A cysteine set in a loop, the residue on which the protein carries sulfur, distinguishes the site considered here on sulfur carrier protein TusA from Gilliamella. Nearby helices present methionines, arginines and a histidine. The binder is a 116-residue nanobody (VHH) with three complementarity-determining regions, CDR1 to CDR3.

Target sequence: MKADKELNTTGLRCPEPIMMVRKTMRELAVGQVLLVIADDLATTRDIPSFCRHMDHELLSSQIECPPFYYWIKKMH

Starting binder: QVQLVESGGGLVQPGGRLRLSCAASGFTGPPLFMQWYRQSPGTERELVAAIFPLVGDTDYGDSVKGRFTISRDNAKTTVYLEMNSLKPEDTATYYCSAMVRGDDYWGRGTQVTVSS

Structure prediction before any mutation:
Amino acid sequence: MKADKELNTTGLRCPEPIMMVRKTMRELAVGQVLLVIADDLATTRDIPSFCRHMDHELLSSQIECPPFYYWIKKMH
Amino acid sequence: QVQLVESGGGLVQPGGRLRLSCAASGFTGPPLFMQWYRQSPGTERELVAAIFPLVGDTDYGDSVKGRFTISRDNAKTTVYLEMNSLKPEDTATYYCSAMVRGDDYWGRGTQVTVSS
Repeated sequence: MKADKELNTTGLRCPEPIMMVRKTMRELAVGQVLLVIADDLATTRDIPSFCRHMDHELLSSQIECPPFYYWIKKMH
Repeated sequence: QVQLVESGGGLVQPGGRLRLSCAASGFTGPPLFMQWYRQSPGTERELVAAIFPLVGDTDYGDSVKGRFTISRDNAKTTVYLEMNSLKPEDTATYYCSAMVRGDDYWGRGTQVTVSS
């Protein structure tokens, strides 16, 4: 899946990955896709919840084994 | 068990002020974030403000920037929304929400009506 921007948060732990995702999403234009790369297990719960609360679309994720990958579309 | 209870809503004149409170209890750990949303009949839910307690950061929807302030008390059990320069467009049900350890929690809402 293609992305307009990539954000690598490997080596970081809660809350740092989600805070970086929040800041990066604010910089995107509506309709753009962010690829997040992470290795903190907390992101497997935190990123889907963040997307629901911020009304962004989690297009896809690969979380079977680290590193984890998340494609997030900016919806507004 | 986790509960979020909103209060402080009411009827207020345009240009007026209100302070909403969200009393939180039963959390098993610090929230990653807490938020205020609003929704009027026939519209989609709109993010109003968010607070990220672990880093002390805040975020606001464009329609309320400069007029609304989200904050927490020192005991970290209550989140506030200070609403200034209220407009009829701010009329909505305001909901508090939180994410704790990846779980979502939502309050029942409090009504704010801005009308002359």

All structures and binding effects described here come from computation, not measurement. Each trial applies mutations chosen by a script to the running best, initially the starting binder. Numbering is sequential along each chain and follows no antibody convention. Mutated residues always belong to the binder, and target residues are identified as such.

## Trial 1: positions 52, 99 and 102

The variant has tryptophan in place of Phe52 in CDR2, with histidine in place of Met99 and aspartate in place of Gly102 in CDR3. The starting binder cannot be placed reliably on TusA, so the original contacts are unknown. Carrying these mutations, the binder is predicted to bind worse than the running best. Its own placement is also uncertain, leaving the loss unexplained.

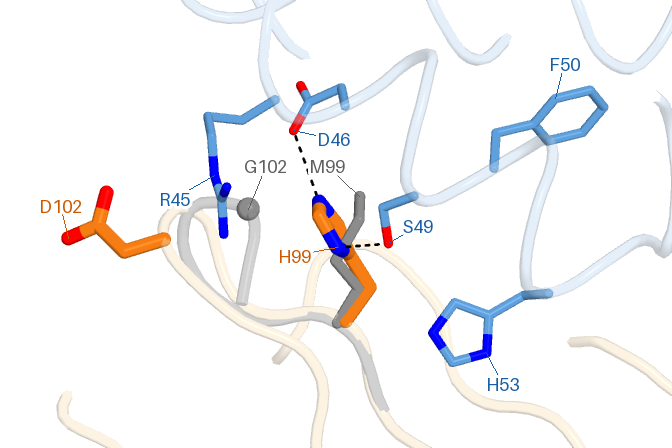
Histidine in place of Met99 and aspartate in place of Gly102, with old side chains gray, new ones orange, and target residues, including Asp46, Ser49 and Phe50, blue. In every panel, a dashed line is a polar contact in that particular model; the discussion ignores those that don't recur across predictions.

## Trial 2: position 33

Methionine in place of Phe33 exchanges a CDR1 aromatic ring, whose contacts are undefined, for a flexible hydrophobic chain. The predicted outcome for engagement of the target is essentially no change. With neither design settled on TusA, this says little about what the position prefers, and phenylalanine stays.

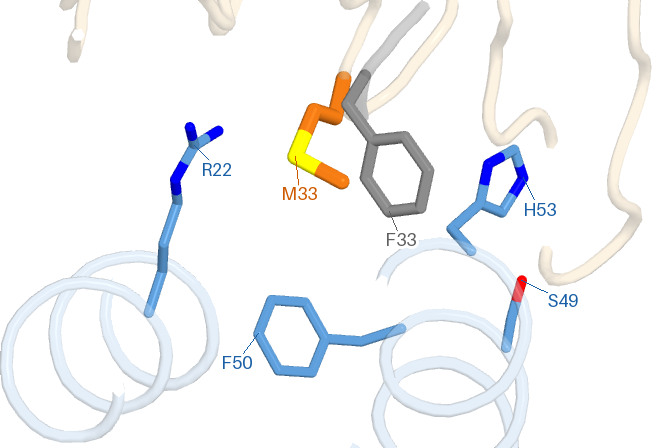
Methionine in place of Phe33, with target Arg22, Ser49, Phe50 and His53.

## Trial 3: positions 57 and 101

Glutamate in place of Asp57 lengthens an acidic CDR2 side chain, while glutamine in place of Arg101 removes a positive charge from CDR3. Neither original residue has assignable contacts. Computed affinity increases relative to the running best, and both mutations are carried forward.

The binder now adopts a defined pose, with Glu57 against target Met19 and the backbone of Gln101 hydrogen-bonded to target Arg45. The extra methylene may help Glu57 reach the methionine, and losing an arginine may ease repulsion from this arginine-rich surface, although the two contributions cannot be separated.

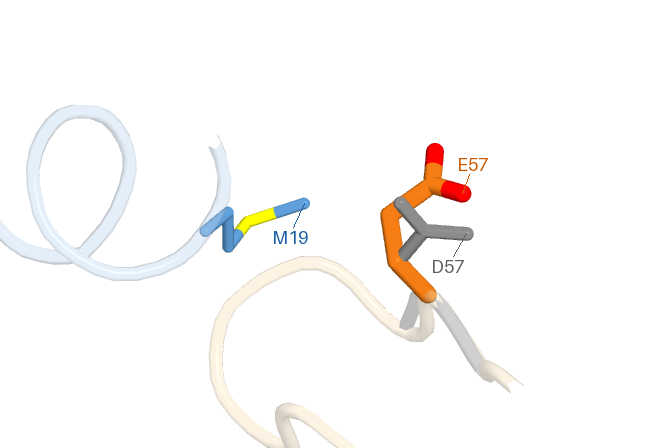
Glutamate in place of Asp57 beside target Met19, with the old binder laid onto the new pose.

## Trial 4: positions 59 and 102

This trial puts tyrosine in place of Asp59 and proline in place of Gly102. Asp59, in CDR2, forms salt bridges with target Arg22 and Arg26, and the Gly102 backbone hydrogen-bonds to target Ser49. The variant is expected to be a far weaker binder than the running best, and it has no dependable pose. Tyrosine cannot supply the negative charge, while proline restricts the backbone and lacks an amide hydrogen; either could be responsible.

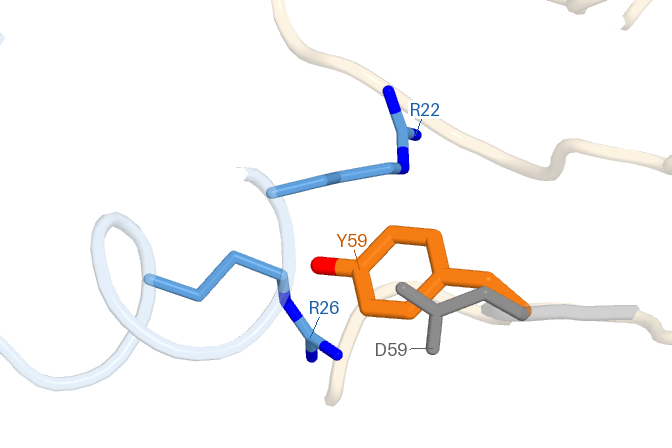
Tyrosine in place of Asp59, overlaid on the earlier pose, with target Arg22 and Arg26.

## Trial 5: position 97

Leucine in place of Ser97 changes a residue at the base of CDR3 that hydrogen-bonds to target His53. Carrying leucine, the binder is predicted to bind far worse than the running best. No reliable complex emerges. Leucine is both nonpolar and much larger, so the loss could reflect the missing hydroxyl or crowding near the histidine.

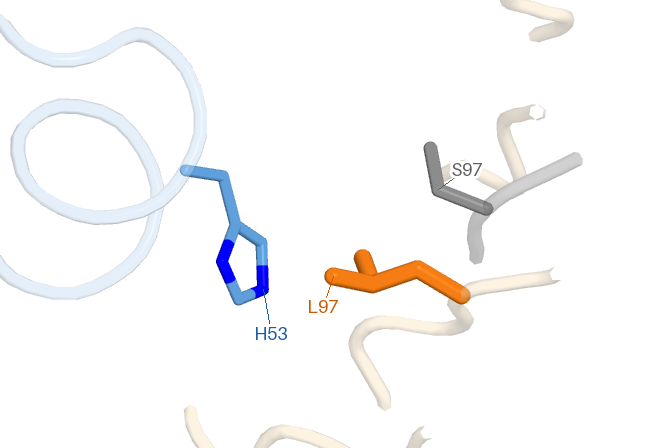
Leucine in place of Ser97, with target His53.

## Trial 6: position 35

Tyrosine is introduced in place of Gln35, a CDR1 residue that hydrogen-bonds to both target Arg22 and His53. The modelled outcome for target engagement is a large loss, and the binder's orientation becomes uncertain. A rigid phenol ring probably cannot fit where the slimmer, flexible glutamine reaches two polar partners.

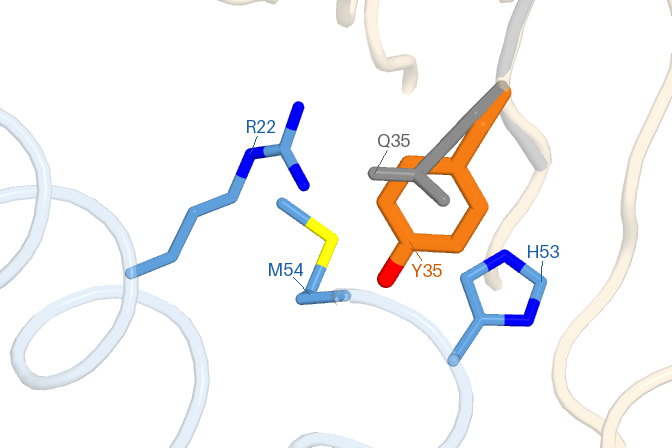
Tyrosine in place of Gln35, overlaid on the earlier pose, with target Arg22, His53 and Met54.

## Trial 7: position 97

Threonine in place of Ser97 keeps a hydroxyl at the position that hydrogen-bonds to target His53 and adds a methyl group. Predicted affinity decreases relative to the running best, though less than with leucine. The new contacts cannot be assigned, but a loss with the hydroxyl retained suggests that space here is limited.

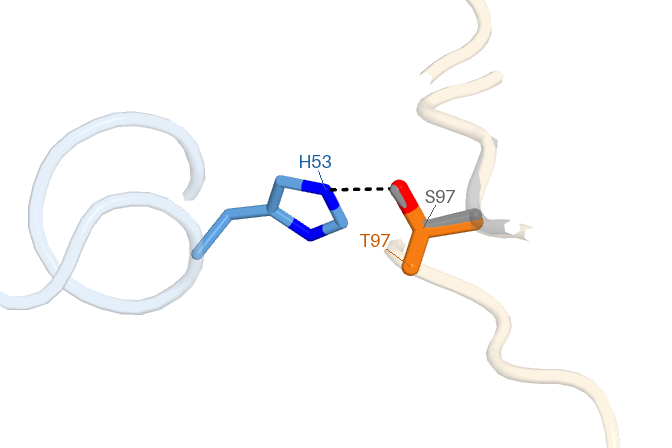
Threonine in place of Ser97, with target His53.

## Trial 8: positions 52 and 98

The mutations are tyrosine in place of Phe52, which rests against target Met19, and lysine in place of Ala98, which only grazes target His53. The variant is modelled as a far weaker binder than the running best and lacks a settled pose. A hydroxyl may disturb the hydrophobic contact, or the base of CDR3 may not accommodate a long cationic chain.

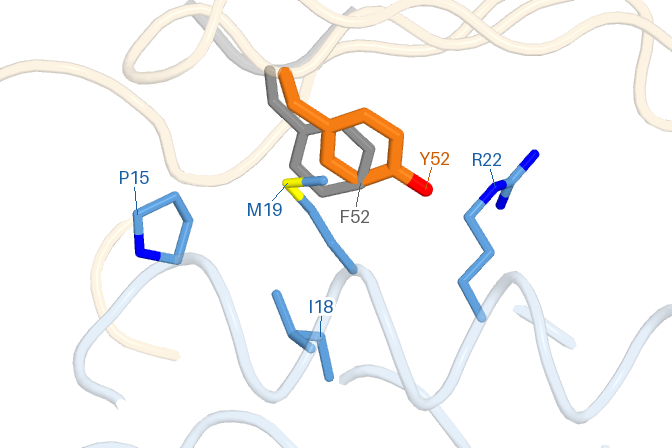
Tyrosine in place of Phe52, with target Pro15, Ile18, Met19 and Arg22.

## Trial 9: positions 53, 101 and 102

The binder receives isoleucine in place of Pro53, glycine in place of Gln101 and serine in place of Gly102. Pro53 has no consistent target contact, whereas the backbones of Gln101 and Gly102 hydrogen-bond to target Arg45 and Ser49, respectively. So mutated, it is predicted to bind worse than the running best, with no clear placement. All three mutations add or remove glycine or proline, so altered loop conformation is a plausible cause.

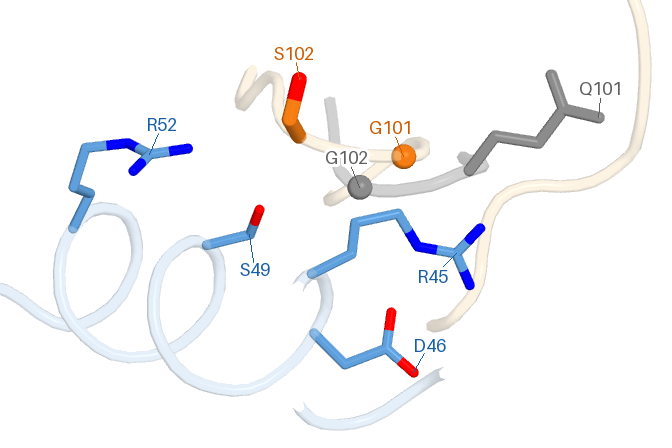
Serine in place of Gly102 and glycine in place of Gln101, with target Arg45, Asp46, Ser49 and Arg52.

## Trial 10: positions 99 and 102

Serine in place of Met99 accompanies tyrosine in place of Gly102. Met99 lies against target Asp46, Ser49 and Phe50, and the glycine backbone bonds to that same serine. The computed effect on engagement is a large loss. The pose is unresolved, but serine would cover less of the helix than methionine, and tyrosine may crowd the loop's close approach.

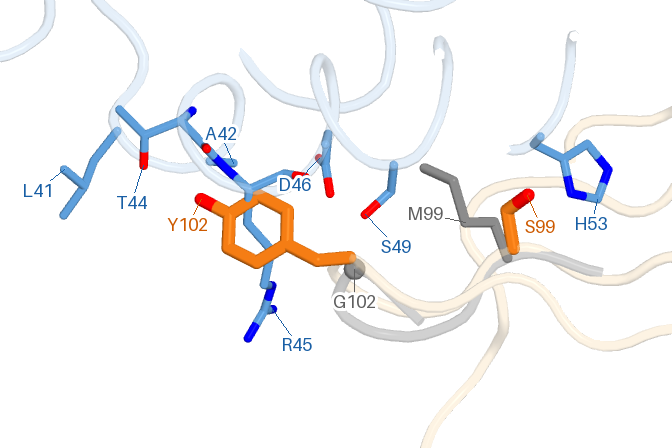
Tyrosine in place of Gly102 and serine in place of Met99, overlaid on the earlier pose, with target residues including Arg45, Asp46 and Ser49.

## Trial 11: positions 52 and 97

Histidine in place of Phe52 and arginine in place of Ser97 alter the residues that contact target Met19 and His53, respectively. Predicted affinity falls far below that of the running best, and no contacts can be trusted. Histidine is a less hydrophobic partner for methionine, while arginine may overfill a position where even threonine is unfavorable.

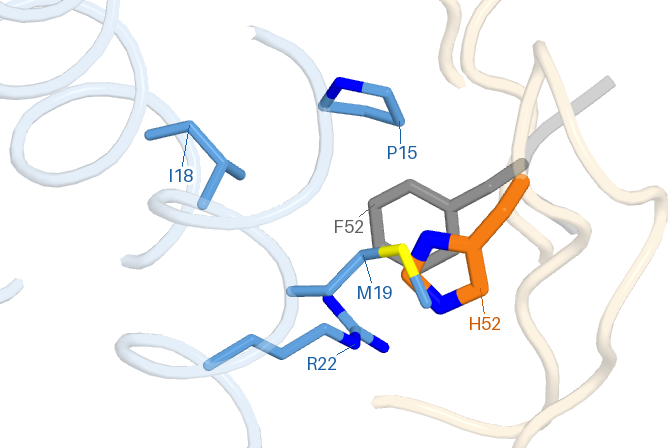
Histidine in place of Phe52, overlaid on the earlier pose, with target Pro15, Ile18, Met19 and Arg22.

## Trial 12: positions 97, 99 and 103

CDR3 takes aspartate in place of both Ser97 and Met99, and alanine in place of Asp103. Ser97 bonds to target His53, Met99 covers target Asp46, Ser49 and Phe50, and Asp103 brushes target Ser49. The variant is expected to be a far weaker binder than the running best. Its pose is undefined, but burying new carboxylates could be costly, especially near target Asp46.

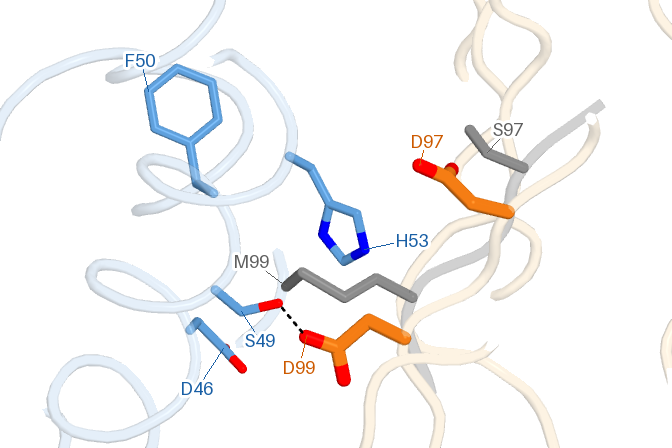
Aspartate in place of Met99 and Ser97, with target Asp46, Ser49, Phe50 and His53.

## Trial 13: positions 35, 103 and 104

This trial puts glutamate in place of Gln35 and serine in place of both Asp103 and Asp104. Gln35 hydrogen-bonds to target Arg22 and His53; in CDR3, Asp103 lightly contacts target Ser49 and Asp104 lies against target His53. Carrying these mutations, the binder is predicted to bind far better than the running best, and all three are carried forward.

Glu35 forms a salt bridge with target Arg22 and keeps the hydrogen bond to target His53. Ser104 both rests on and hydrogen-bonds to that histidine, while Ser103 remains peripheral. Elsewhere, binder Phe33 gains contact with target Arg22, and binder Trp106 gains hydrogen bonds to the histidine, including its backbone. Binder Asp59 gives up its salt bridge to target Arg22, and binder Ser97 its bond to the histidine.

Glutamate preserves the shape of glutamine while complementing the arginine's charge, and the serines may let CDR3 settle closer with less desolvation. No single mutation can be credited.

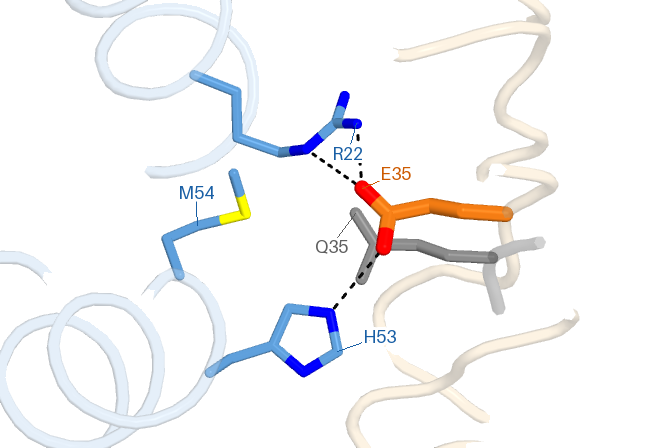
Glutamate in place of Gln35, with target Arg22, His53 and Met54.

## Trial 14: positions 50, 98 and 101

The variant has glutamate in place of Ala50 in CDR2, serine in place of Ala98 and tryptophan in place of Gln101. The original residues make only glancing contact with target Arg22, His53 and Arg45, respectively. The predicted outcome for engagement is a large loss.

Glu50 nevertheless forms salt bridges with target Arg22 and Arg26, and binder Tyr37 gains a hydrogen bond to the former. Ser98 and Trp101 remain marginal. Binder Phe33 loses contact with target Ile18, and binder Trp106 its bond to the backbone of target His53. These changes do not readily explain so large a loss, and they show that added salt bridges need not improve a design.

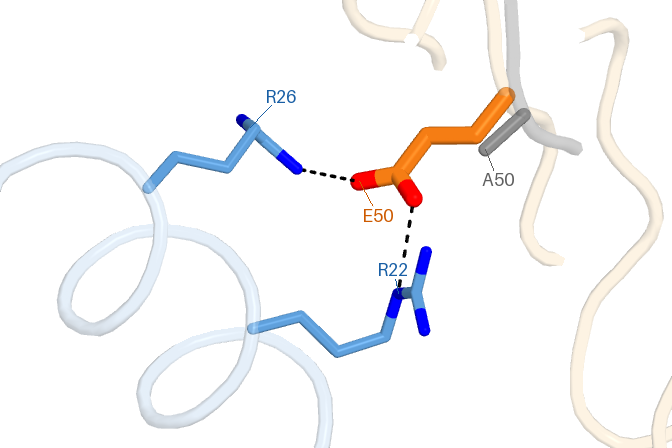
Glutamate in place of Ala50, with target Arg22 and Arg26.

## Trial 15: positions 99 and 101

Tryptophan in place of Met99 is combined with glycine in place of Gln101. Met99 now sits against target Ser49, Phe50 and His53, while Gln101 skims target Arg45. Computed affinity drops sharply relative to the running best, and the pose becomes unreliable. The indole may be too bulky for a space that suits methionine, or glycine may loosen the loop.

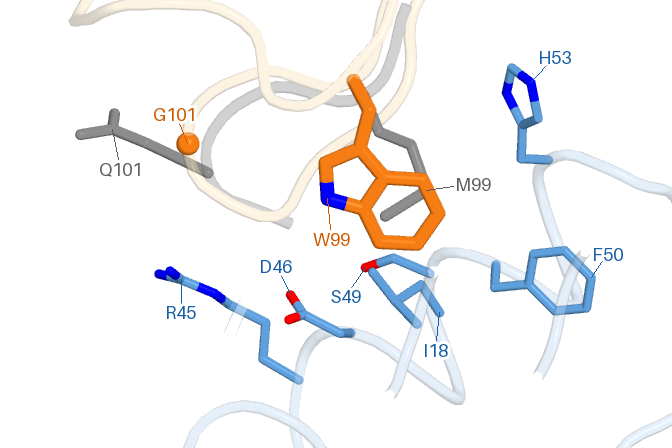
Tryptophan in place of Met99 and glycine in place of Gln101, with target residues including Arg45, Ser49, Phe50 and His53.

## Trial 16: positions 32, 33 and 105

The mutations are glutamine in place of Leu32, methionine in place of Phe33 and histidine in place of Tyr105. In CDR1, Leu32 contacts target Pro15, Ile18 and Asp46, and Phe33 contacts target Ile18, Arg22 and His53; Tyr105, in CDR3, scarcely reaches that histidine. The variant is modelled as a far weaker binder than the running best, without a defined pose. Poorer hydrophobic packing by CDR1 is a plausible cause. The neutral result for methionine in trial 2 comes from a binder with no settled pose and may not apply here.

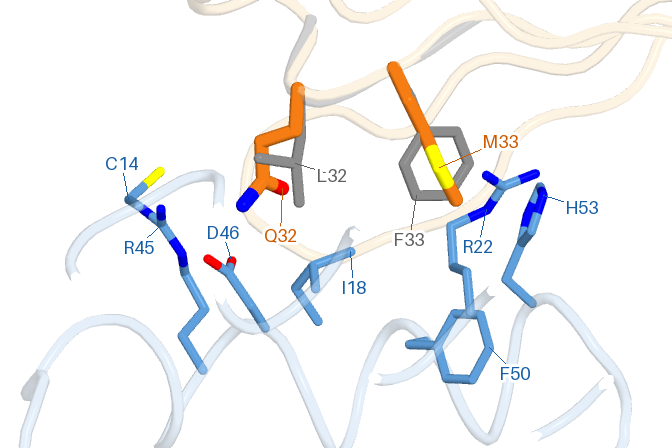
Glutamine in place of Leu32 and methionine in place of Phe33, overlaid on the earlier pose, with target residues including Ile18, Arg22, Asp46 and His53.

## Trial 17: position 97

Alanine in place of Ser97 removes the hydroxyl from a residue that, since trial 13, only grazes target His53. Carrying alanine, the binder is predicted to bind better than the running best, and the mutation is carried forward.

Ala97 makes similarly slight contact, so the contacts alone do not explain the gain. With the hydrogen bond to the histidine already gone, a small nonpolar group may suit this position better than a hydroxyl. A confined space would also account for the losses with threonine and leucine.

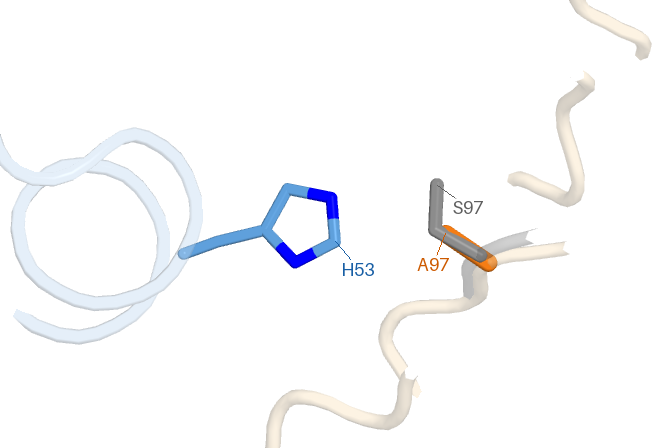
Alanine in place of Ser97, with target His53.

## Trial 18: positions 50 and 102

This trial puts serine in place of Ala50, which lightly touches target Arg22, and lysine in place of Gly102, whose backbone bonds to target Ser49. The computed outcome for engagement is a large loss, with no trustworthy placement. Lysine may distort the loop or repel target Arg45, although a contribution from the new serine cannot be excluded.

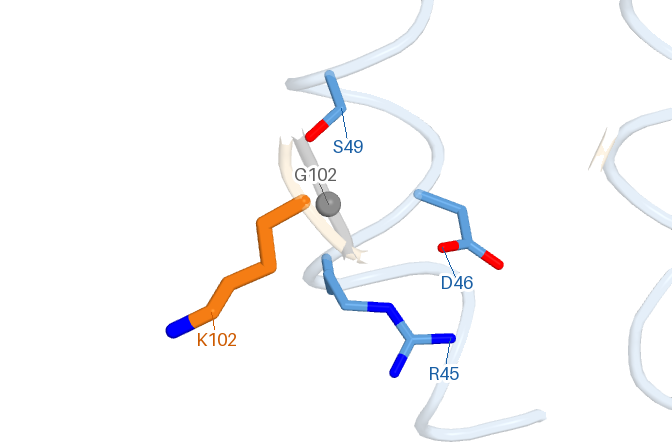
Lysine in place of Gly102, with target Arg45, Asp46 and Ser49.

## Trial 19: positions 35, 55 and 102

The binder receives glutamine in place of Glu35, tyrosine in place of Val55 and threonine in place of Gly102. Glu35 pairs with target Arg22 and His53, Val55 in CDR2 rests on target Pro15 and Met19, and Gly102 bonds to target Ser49. Predicted affinity decreases greatly relative to the running best, and the pose is indeterminate. Removal of the salt-bridging charge, crowding by tyrosine and backbone strain from threonine could each contribute.

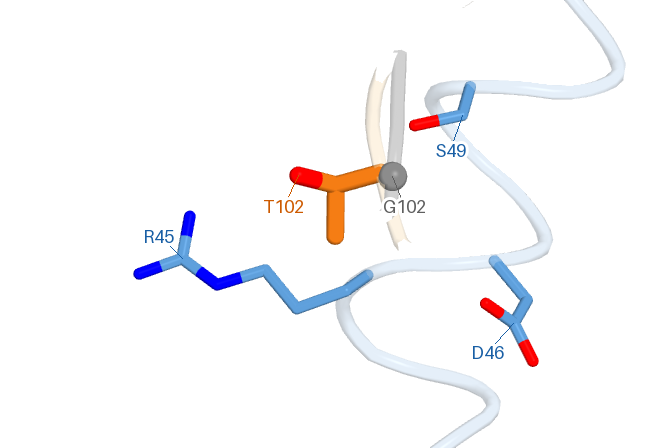
Threonine in place of Gly102, with target Arg45, Asp46 and Ser49.

## The resulting design and its interface

The best design overall is that of trial 17, which is predicted to bind far better than the starting binder. Its new residues are Glu35, Glu57, Ala97, Gln101, Ser103 and Ser104, and its interface is modelled with moderate confidence.

Final binder: QVQLVESGGGLVQPGGRLRLSCAASGFTGPPLFMEWYRQSPGTERELVAAIFPLVGETDYGDSVKGRFTISRDNAKTTVYLEMNSLKPEDTATYYCAAMVQGSSYWGRGTQVTVSS

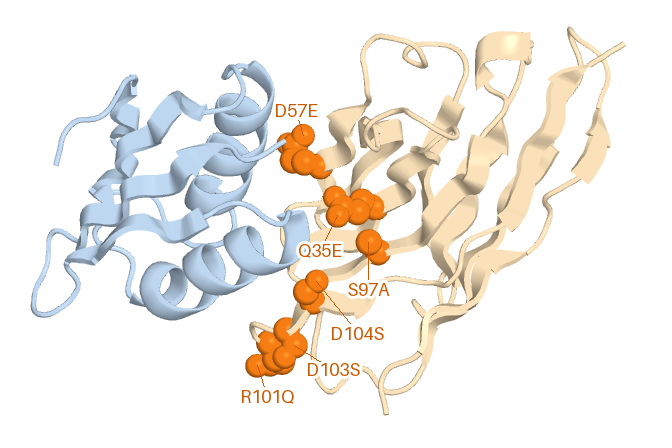
The final complex, with the target pale blue, the binder pale orange and side chains that differ from the start as orange spheres.

The predictions favor a binder that surrounds target His53 and offers acidic partners to target Arg22 and Arg26. On the binder, Glu35 links the histidine to the first arginine, Phe33 lies against both, and Asp59 pairs with the second arginine. Binder Ser104 and Trp106 add hydrogen bonds to the histidine, while flexible Met99 fits against it and target Ser49 and Phe50.

Around target Pro15, Ile18 and Met19, the favored design uses hydrophobic Leu32, Phe52 and Val55, together with the long side chain of Glu57. Its framework residues Tyr37 and Leu47 extend the interface to target Met54 and Arg26, respectively. In CDR3, the predictions favor a very small residue at position 97, neutral polar residues at 101, 103 and 104, and glycine at 102 with its backbone bond to target Ser49.

The clearest features to avoid, each tested alone, are side chains larger than serine at binder position 97 and tyrosine at 35. Every variant that replaces binder Phe52, Met99 or Gly102 also fares worse, always alongside other mutations, so the predictions favor keeping these three, though on less direct evidence.